Target, a thioesterase domain-containing protein from Burkholderiaceae: MLINHTPWFVLHRPRPRATHRLFCFPYAGGGSLLYRSWAFDLPDWLEVVAIEPPGRQTRFAEAALTSLDTMCTALATAAAGLLDKPFGTFGYSLGSVVSIEWTRELARRGLPPPSHAFSAAHRAPHVAPSGPPAHRLSDPELIEWLKAMGGTPAALLSEPEWLGHFLTSLRADLALADGYRVDTPFVLPCGLTVFGGLRDPHVASDALAEWARYSGGPFALHRFDGGHFFLQVWEQEIRNRVVAALTDPT

Starting nanobody, numbered sequentially along its chain: QWQLVESGGGLVQAGGSLRLSCTASGFTFGIDFSGWYRQTAGNEREWVAFIFSDGRTDYADSVKGRFTISRDNAKNTVYLQMNSLKPEDTAVYYCATLVTRRGPGITDKLYWGQGTPVTVSS

Every structure and binding outcome here is predicted, and none has been measured.

Q: In the binder's CDR3, Asp108 and Leu110 form backbone hydrogen bonds with target Leu221 and Phe219, and Asp108 makes a salt bridge with target Arg223. Is Asp108Asn/Leu110Ile a gain, a loss or neutral for binding?

A: A large predicted loss, so the starting design remains the incumbent. The variant cannot be placed reliably on the target. Removing the charge opposite Arg223 is a plausible cause, though isoleucine may also fit poorly.

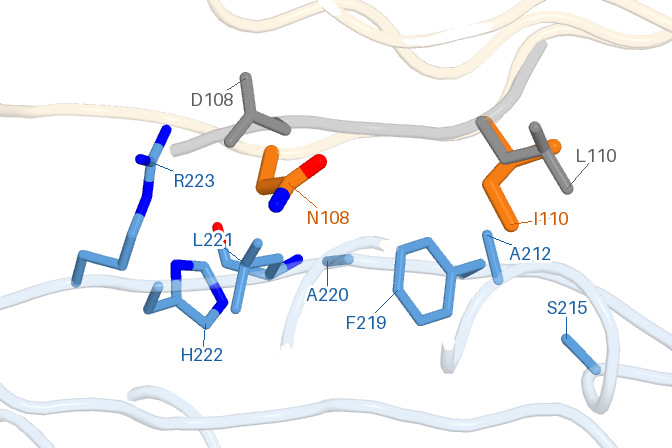
Asp108Asn/Leu110Ile is overlaid on the incumbent's pose near target Phe219, Leu221 and Arg223, with old side chains gray, new ones orange and target residues blue. The close-ups each come from a single predicted structure, whose polar contacts are dashed; the description keeps to bonds found in a majority of the models.

Q: Binder Phe33 rests on target Ala212, Gly105 grazes target Arg223 and Phe224, and Lys109 lies against target Ala220. Should I worry that Phe33Tyr/Gly105Leu/Lys109Tyr might wreck binding?

A: No, predicted binding is about the same, and the incumbent stays. Tyr33 hydrogen-bonds to target Ala209 and Glu210, Leu105 meets Phe224, and Tyr109 keeps Ala220. Lost CDR3 contacts with target Arg241 and Leu198 may offset the additions.

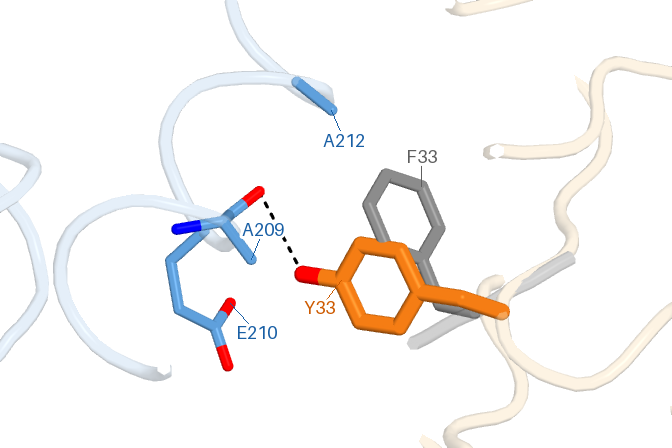
Phe33Tyr is shown with target Ala209, Glu210 and Ala212.

Q: Asp32Val/Phe33Tyr/Lys109Trp replaces binder residues that brush target Ala209 and contact target Ala212 and Ala220, respectively. Would dropping it mean missing a better binder?

A: No, drop it; binding is predicted to decline. No dependable bound arrangement emerges. Tyr33 is tolerated in the previous variant, so suspicion leans toward Val32 or the bulky Trp109.

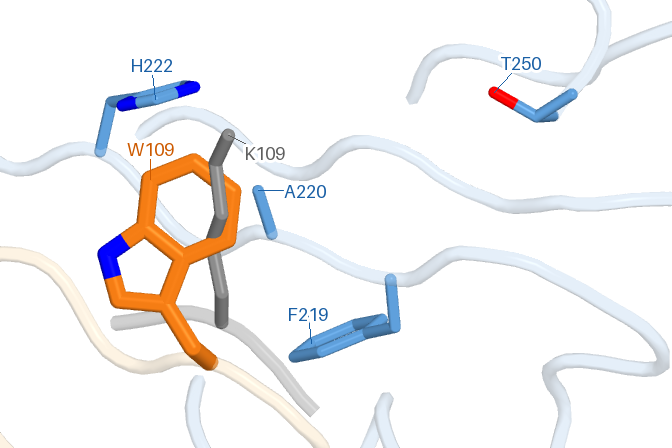
Lys109Trp is shown with target Phe219, Ala220 and His222.

Q: In CDR3, Leu98 touches target Phe219, while Ile106 lies against target Leu198 and Arg223 and bonds to the latter's backbone. Is it correct that Leu98Val/Ile106Val outperforms the incumbent?

A: No, it is predicted to underperform badly, and its position on the target is uncertain. Valine may be too short to fill one or both hydrophobic contacts.

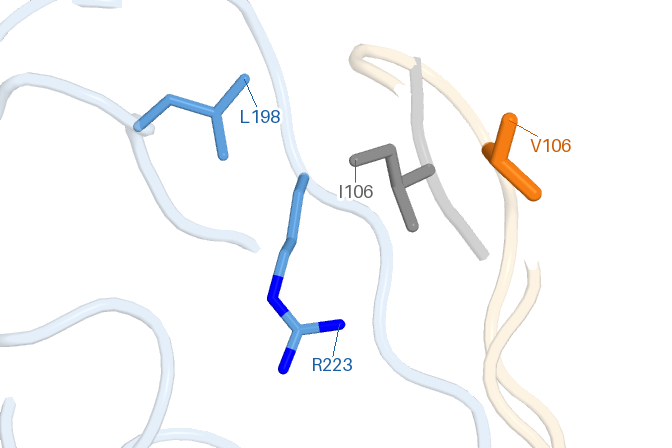
Ile106Val is shown with target Leu198 and Arg223.

Q: Binder Asp58, in CDR2, forms a salt bridge with target Arg213, the backbone of Pro104 bonds to target Arg241, and Ile106 covers target Leu198. Does Asp58Leu/Pro104Lys/Ile106Glu compromise recognition?

A: Yes, severely in the prediction, which yields no trustworthy complex. Possible reasons include the lost salt bridge, a lysine near positive Arg241, and a charge against nonpolar Leu198.

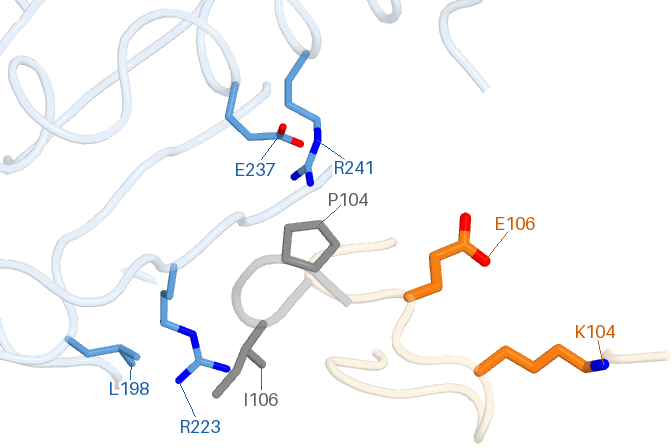
Pro104Lys/Ile106Glu is overlaid on the incumbent's pose near target Leu198, Arg223, Glu237 and Arg241.

Q: In CDR1, Asp32 skims target Ala209 and Phe33 leans on target Ala212. How should Asp32Asn/Phe33Ala be labelled: gain, loss or neutral?

A: Neutral, as modelled, so it is not carried forward. Neither new residue holds a steady target contact, but binder Phe50 picks up Ala212 and Trp47 meets target Arg213. The ring at position 33 appears dispensable.

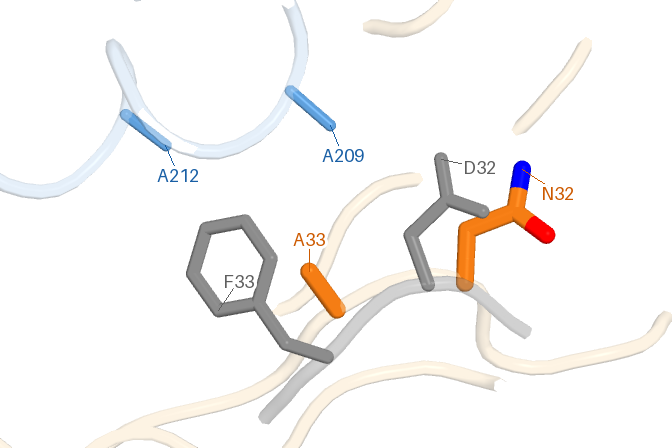
Asp32Asn/Phe33Ala is shown with target Ala209 and Ala212.

Q: Asp32Met/Phe52Asn/Asp108Tyr alters the binder's faint contact with target Ala209, its CDR2 ring on target Glu210 and its salt bridge to target Arg223. I'm worried about binding; should I be?

A: Yes, binding is predicted to worsen, and the variant finds no convincing placement. Losing the ring or the charge could explain this, but neither is isolated.

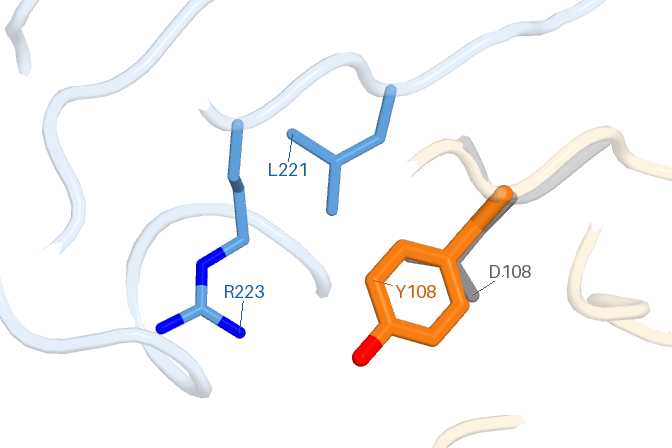
Asp108Tyr is shown with target Leu221 and Arg223.

Q: Binder Asp32 only just reaches target Ala209, and Gly105 hardly meets target Arg223 and Phe224. If I drop Asp32Arg/Gly105Ile, do I miss a better binder?

A: Yes, keep it; predicted binding is far better, and it becomes the incumbent. Arg32 hydrogen-bonds to target Ser205 and pairs with target Asp206, despite sitting near positive Arg223. Ile105 nestles among target His222, Phe224, Trp234 and Glu237. The new salt bridge, the covered aromatic surface or both may account for the gain.

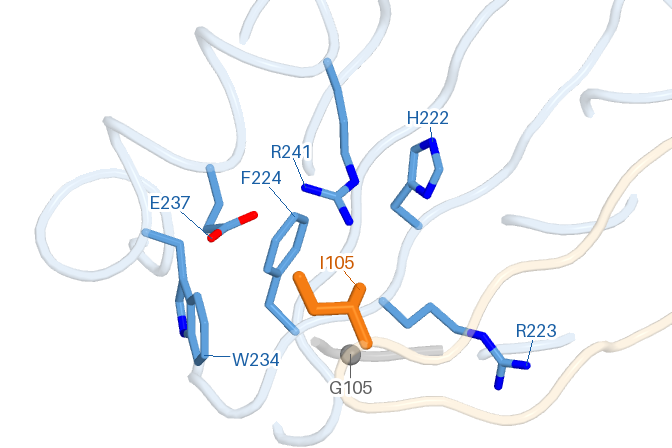
Gly105Ile is shown with target His222, Phe224, Trp234 and Glu237.

Q: Binder Phe52 now lies against target Glu210 and Arg213. Is it correct to say that Phe52Tyr outperforms the incumbent?

A: Correct; it is predicted to bind better and takes over. Tyr52 stays against Glu210 and hydrogen-bonds to both residues. Its hydroxyl probably suits this charged helix face better than a bare ring does.

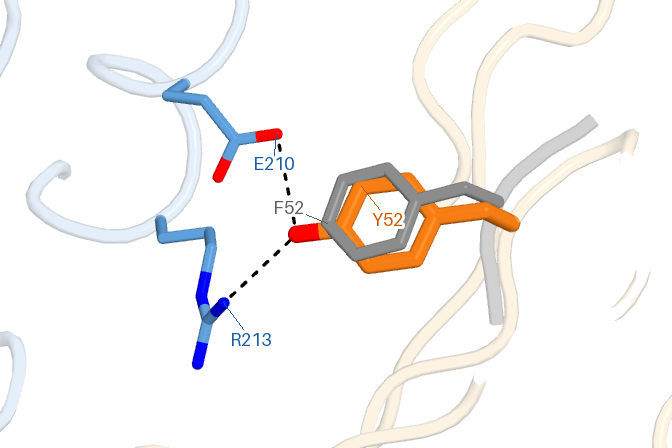
Phe52Tyr is shown with target Glu210 and Arg213.

Q: Thr107, in CDR3, both rests against target His222 and hydrogen-bonds to it. Does Thr107Asp compromise recognition?

A: Yes, predicted recognition suffers, and the incumbent stands. Asp107 keeps the hydrogen bond but loses the close packing, and binder Arg32 lets go of target Ser205. A carboxylate without a salt-bridge partner may not repay the cost of shedding water.

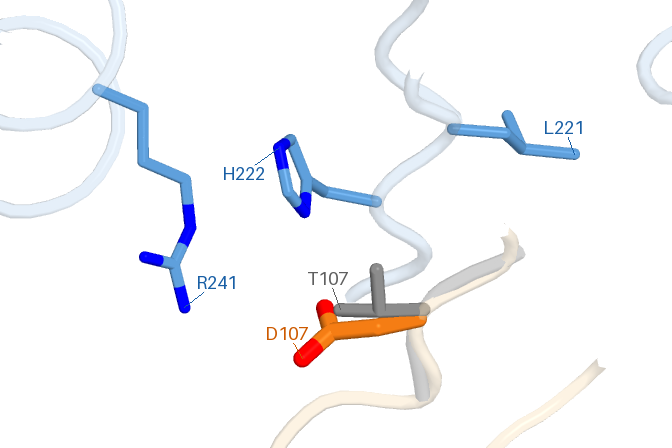
Thr107Asp is shown with target Leu221, His222 and Arg241.

Q: Binder Thr107 engages target His222, while Lys109 now only brushes target Phe219, Ala220 and Thr250. Is Thr107Asp/Lys109Tyr a gain, a loss or neutral?

A: A predicted gain, and both substitutions are carried forward. Tyr109 lies across Ala220 and His222, while Asp107 holds His222 and forms a salt bridge with target Arg241. Since Thr107Asp alone does worse, Tyr109 makes the difference here, perhaps by seating the loop so the charges pair. Its benefit may depend on context, as it also appears in an earlier neutral variant.

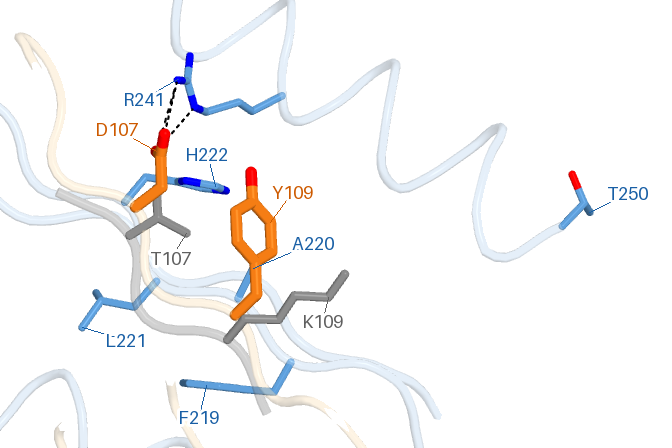
Thr107Asp/Lys109Tyr is shown with target Ala220, His222 and Arg241.

Q: Binder Asp108 and Leu110 still pair with the backbone of target Leu221 and Phe219, with Asp108 bridging to target Arg223. Should I fear that Asp108Leu/Leu110Met spoils binding?

A: Yes, binding is expected to worsen sharply. Both backbone bonds survive, and the new side chains reach target Ala209 and Ala212, but the salt bridge disappears. Every variant that replaces Asp108 does worse, suggesting its charge matters, although it is never changed alone.

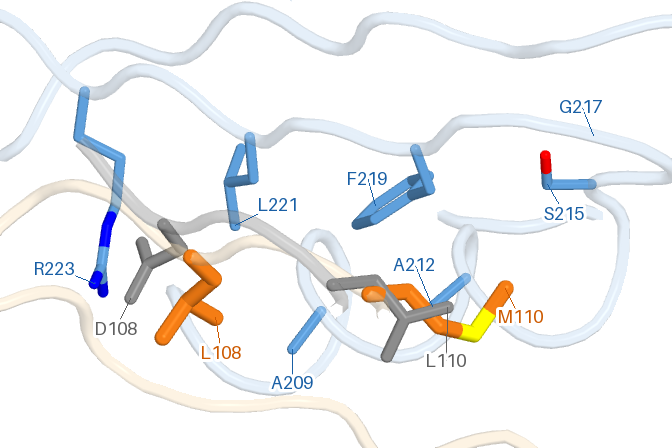
Asp108Leu/Leu110Met is shown with target Ala209, Ala212, Phe219, Leu221 and Arg223.

Q: Binder Phe29 has no lasting target contact, Phe33 touches target Ala212, and Ile105 sits among target Phe224, Trp234, Glu237 and Arg241. Would leaving out Phe29Gly/Phe33Asp/Ile105Ala cost me a better binder?

A: Yes, keep it; it binds better in the prediction and becomes the incumbent. Gly29 stays uninvolved, Asp33 meets target Ala209, and Ala105 retains only Phe224. Binder Arg56 gains a salt bridge to target Glu210, while Arg32 loses its bridge to target Asp206. These contacts do not clearly explain the gain, but bulk at position 105 seems unnecessary.

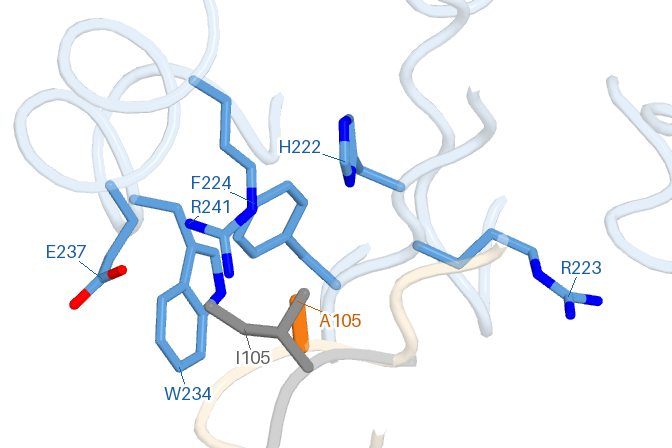
Ile105Ala is shown with target Phe224, Trp234, Glu237 and Arg241.

Q: Binder Tyr52 now rests on target Ala209 and Glu210. Is it fair to say that Tyr52Thr outperforms the incumbent?

A: No, it is predicted to underperform by a wide margin. Thr52 scarcely reaches Glu210, and binder Asp33 and Leu98 lose Ala209. A hydroxyl on a short side chain apparently cannot replace the ring's reach and surface.

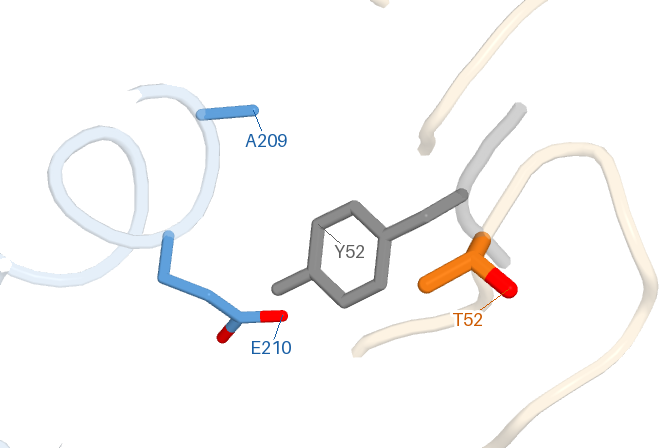
Tyr52Thr is shown with target Ala209 and Glu210.

Q: Which design is best overall?

A: The one carrying Phe29Gly/Asp32Arg/Phe33Asp/Phe52Tyr/Gly105Ala/Thr107Asp/Lys109Tyr. Its interface is confidently modelled, and it is predicted to bind far better than the starting design.

Final sequence: QWQLVESGGGLVQAGGSLRLSCTASGFTGGIRDSGWYRQTAGNEREWVAFIYSDGRTDYADSVKGRFTISRDNAKNTVYLQMNSLKPEDTAVYYCATLVTRRGPAIDDYLYWGQGTPVTVSS

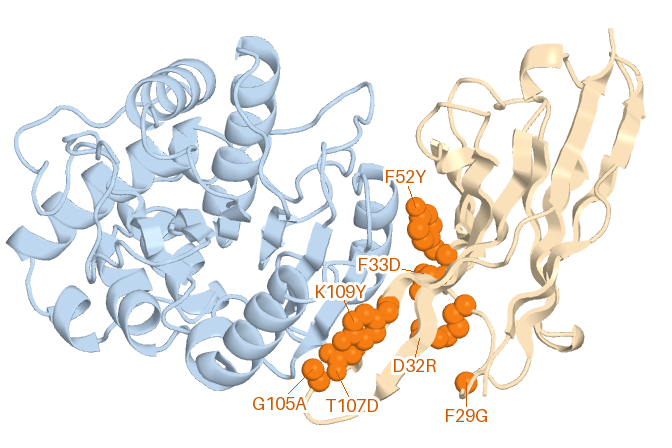
The final complex shows the target in pale blue and the binder in pale orange, with side chains that differ from the start as orange spheres.

Q: What does this target want from a binder?

A: The predictions favor a CDR3 that runs along the target strand from Phe219 to Phe224, with backbone bonds from binder positions 106, 108 and 110. They favor full-sized hydrophobic residues at binder 98, 106 and 110, Asp108 opposite target Arg223, and Asp107 together with Tyr109 around target His222 and Arg241. A nonpolar residue at binder 105 can reach target Phe224, and alanine appears sufficient.

On the target helix bearing Glu210 and Arg213, they favor an aromatic ring at binder 52, preferably tyrosine, with binder Arg56 and Asp58 supplying complementary charges. Binder positions 32 and 33 seem more forgiving.

The clearest things to avoid are Tyr52Thr and Thr107Asp on its own. Combined substitutions also argue against removing the charge at binder 108, shortening 98 and 106 together, or putting a charge at 106.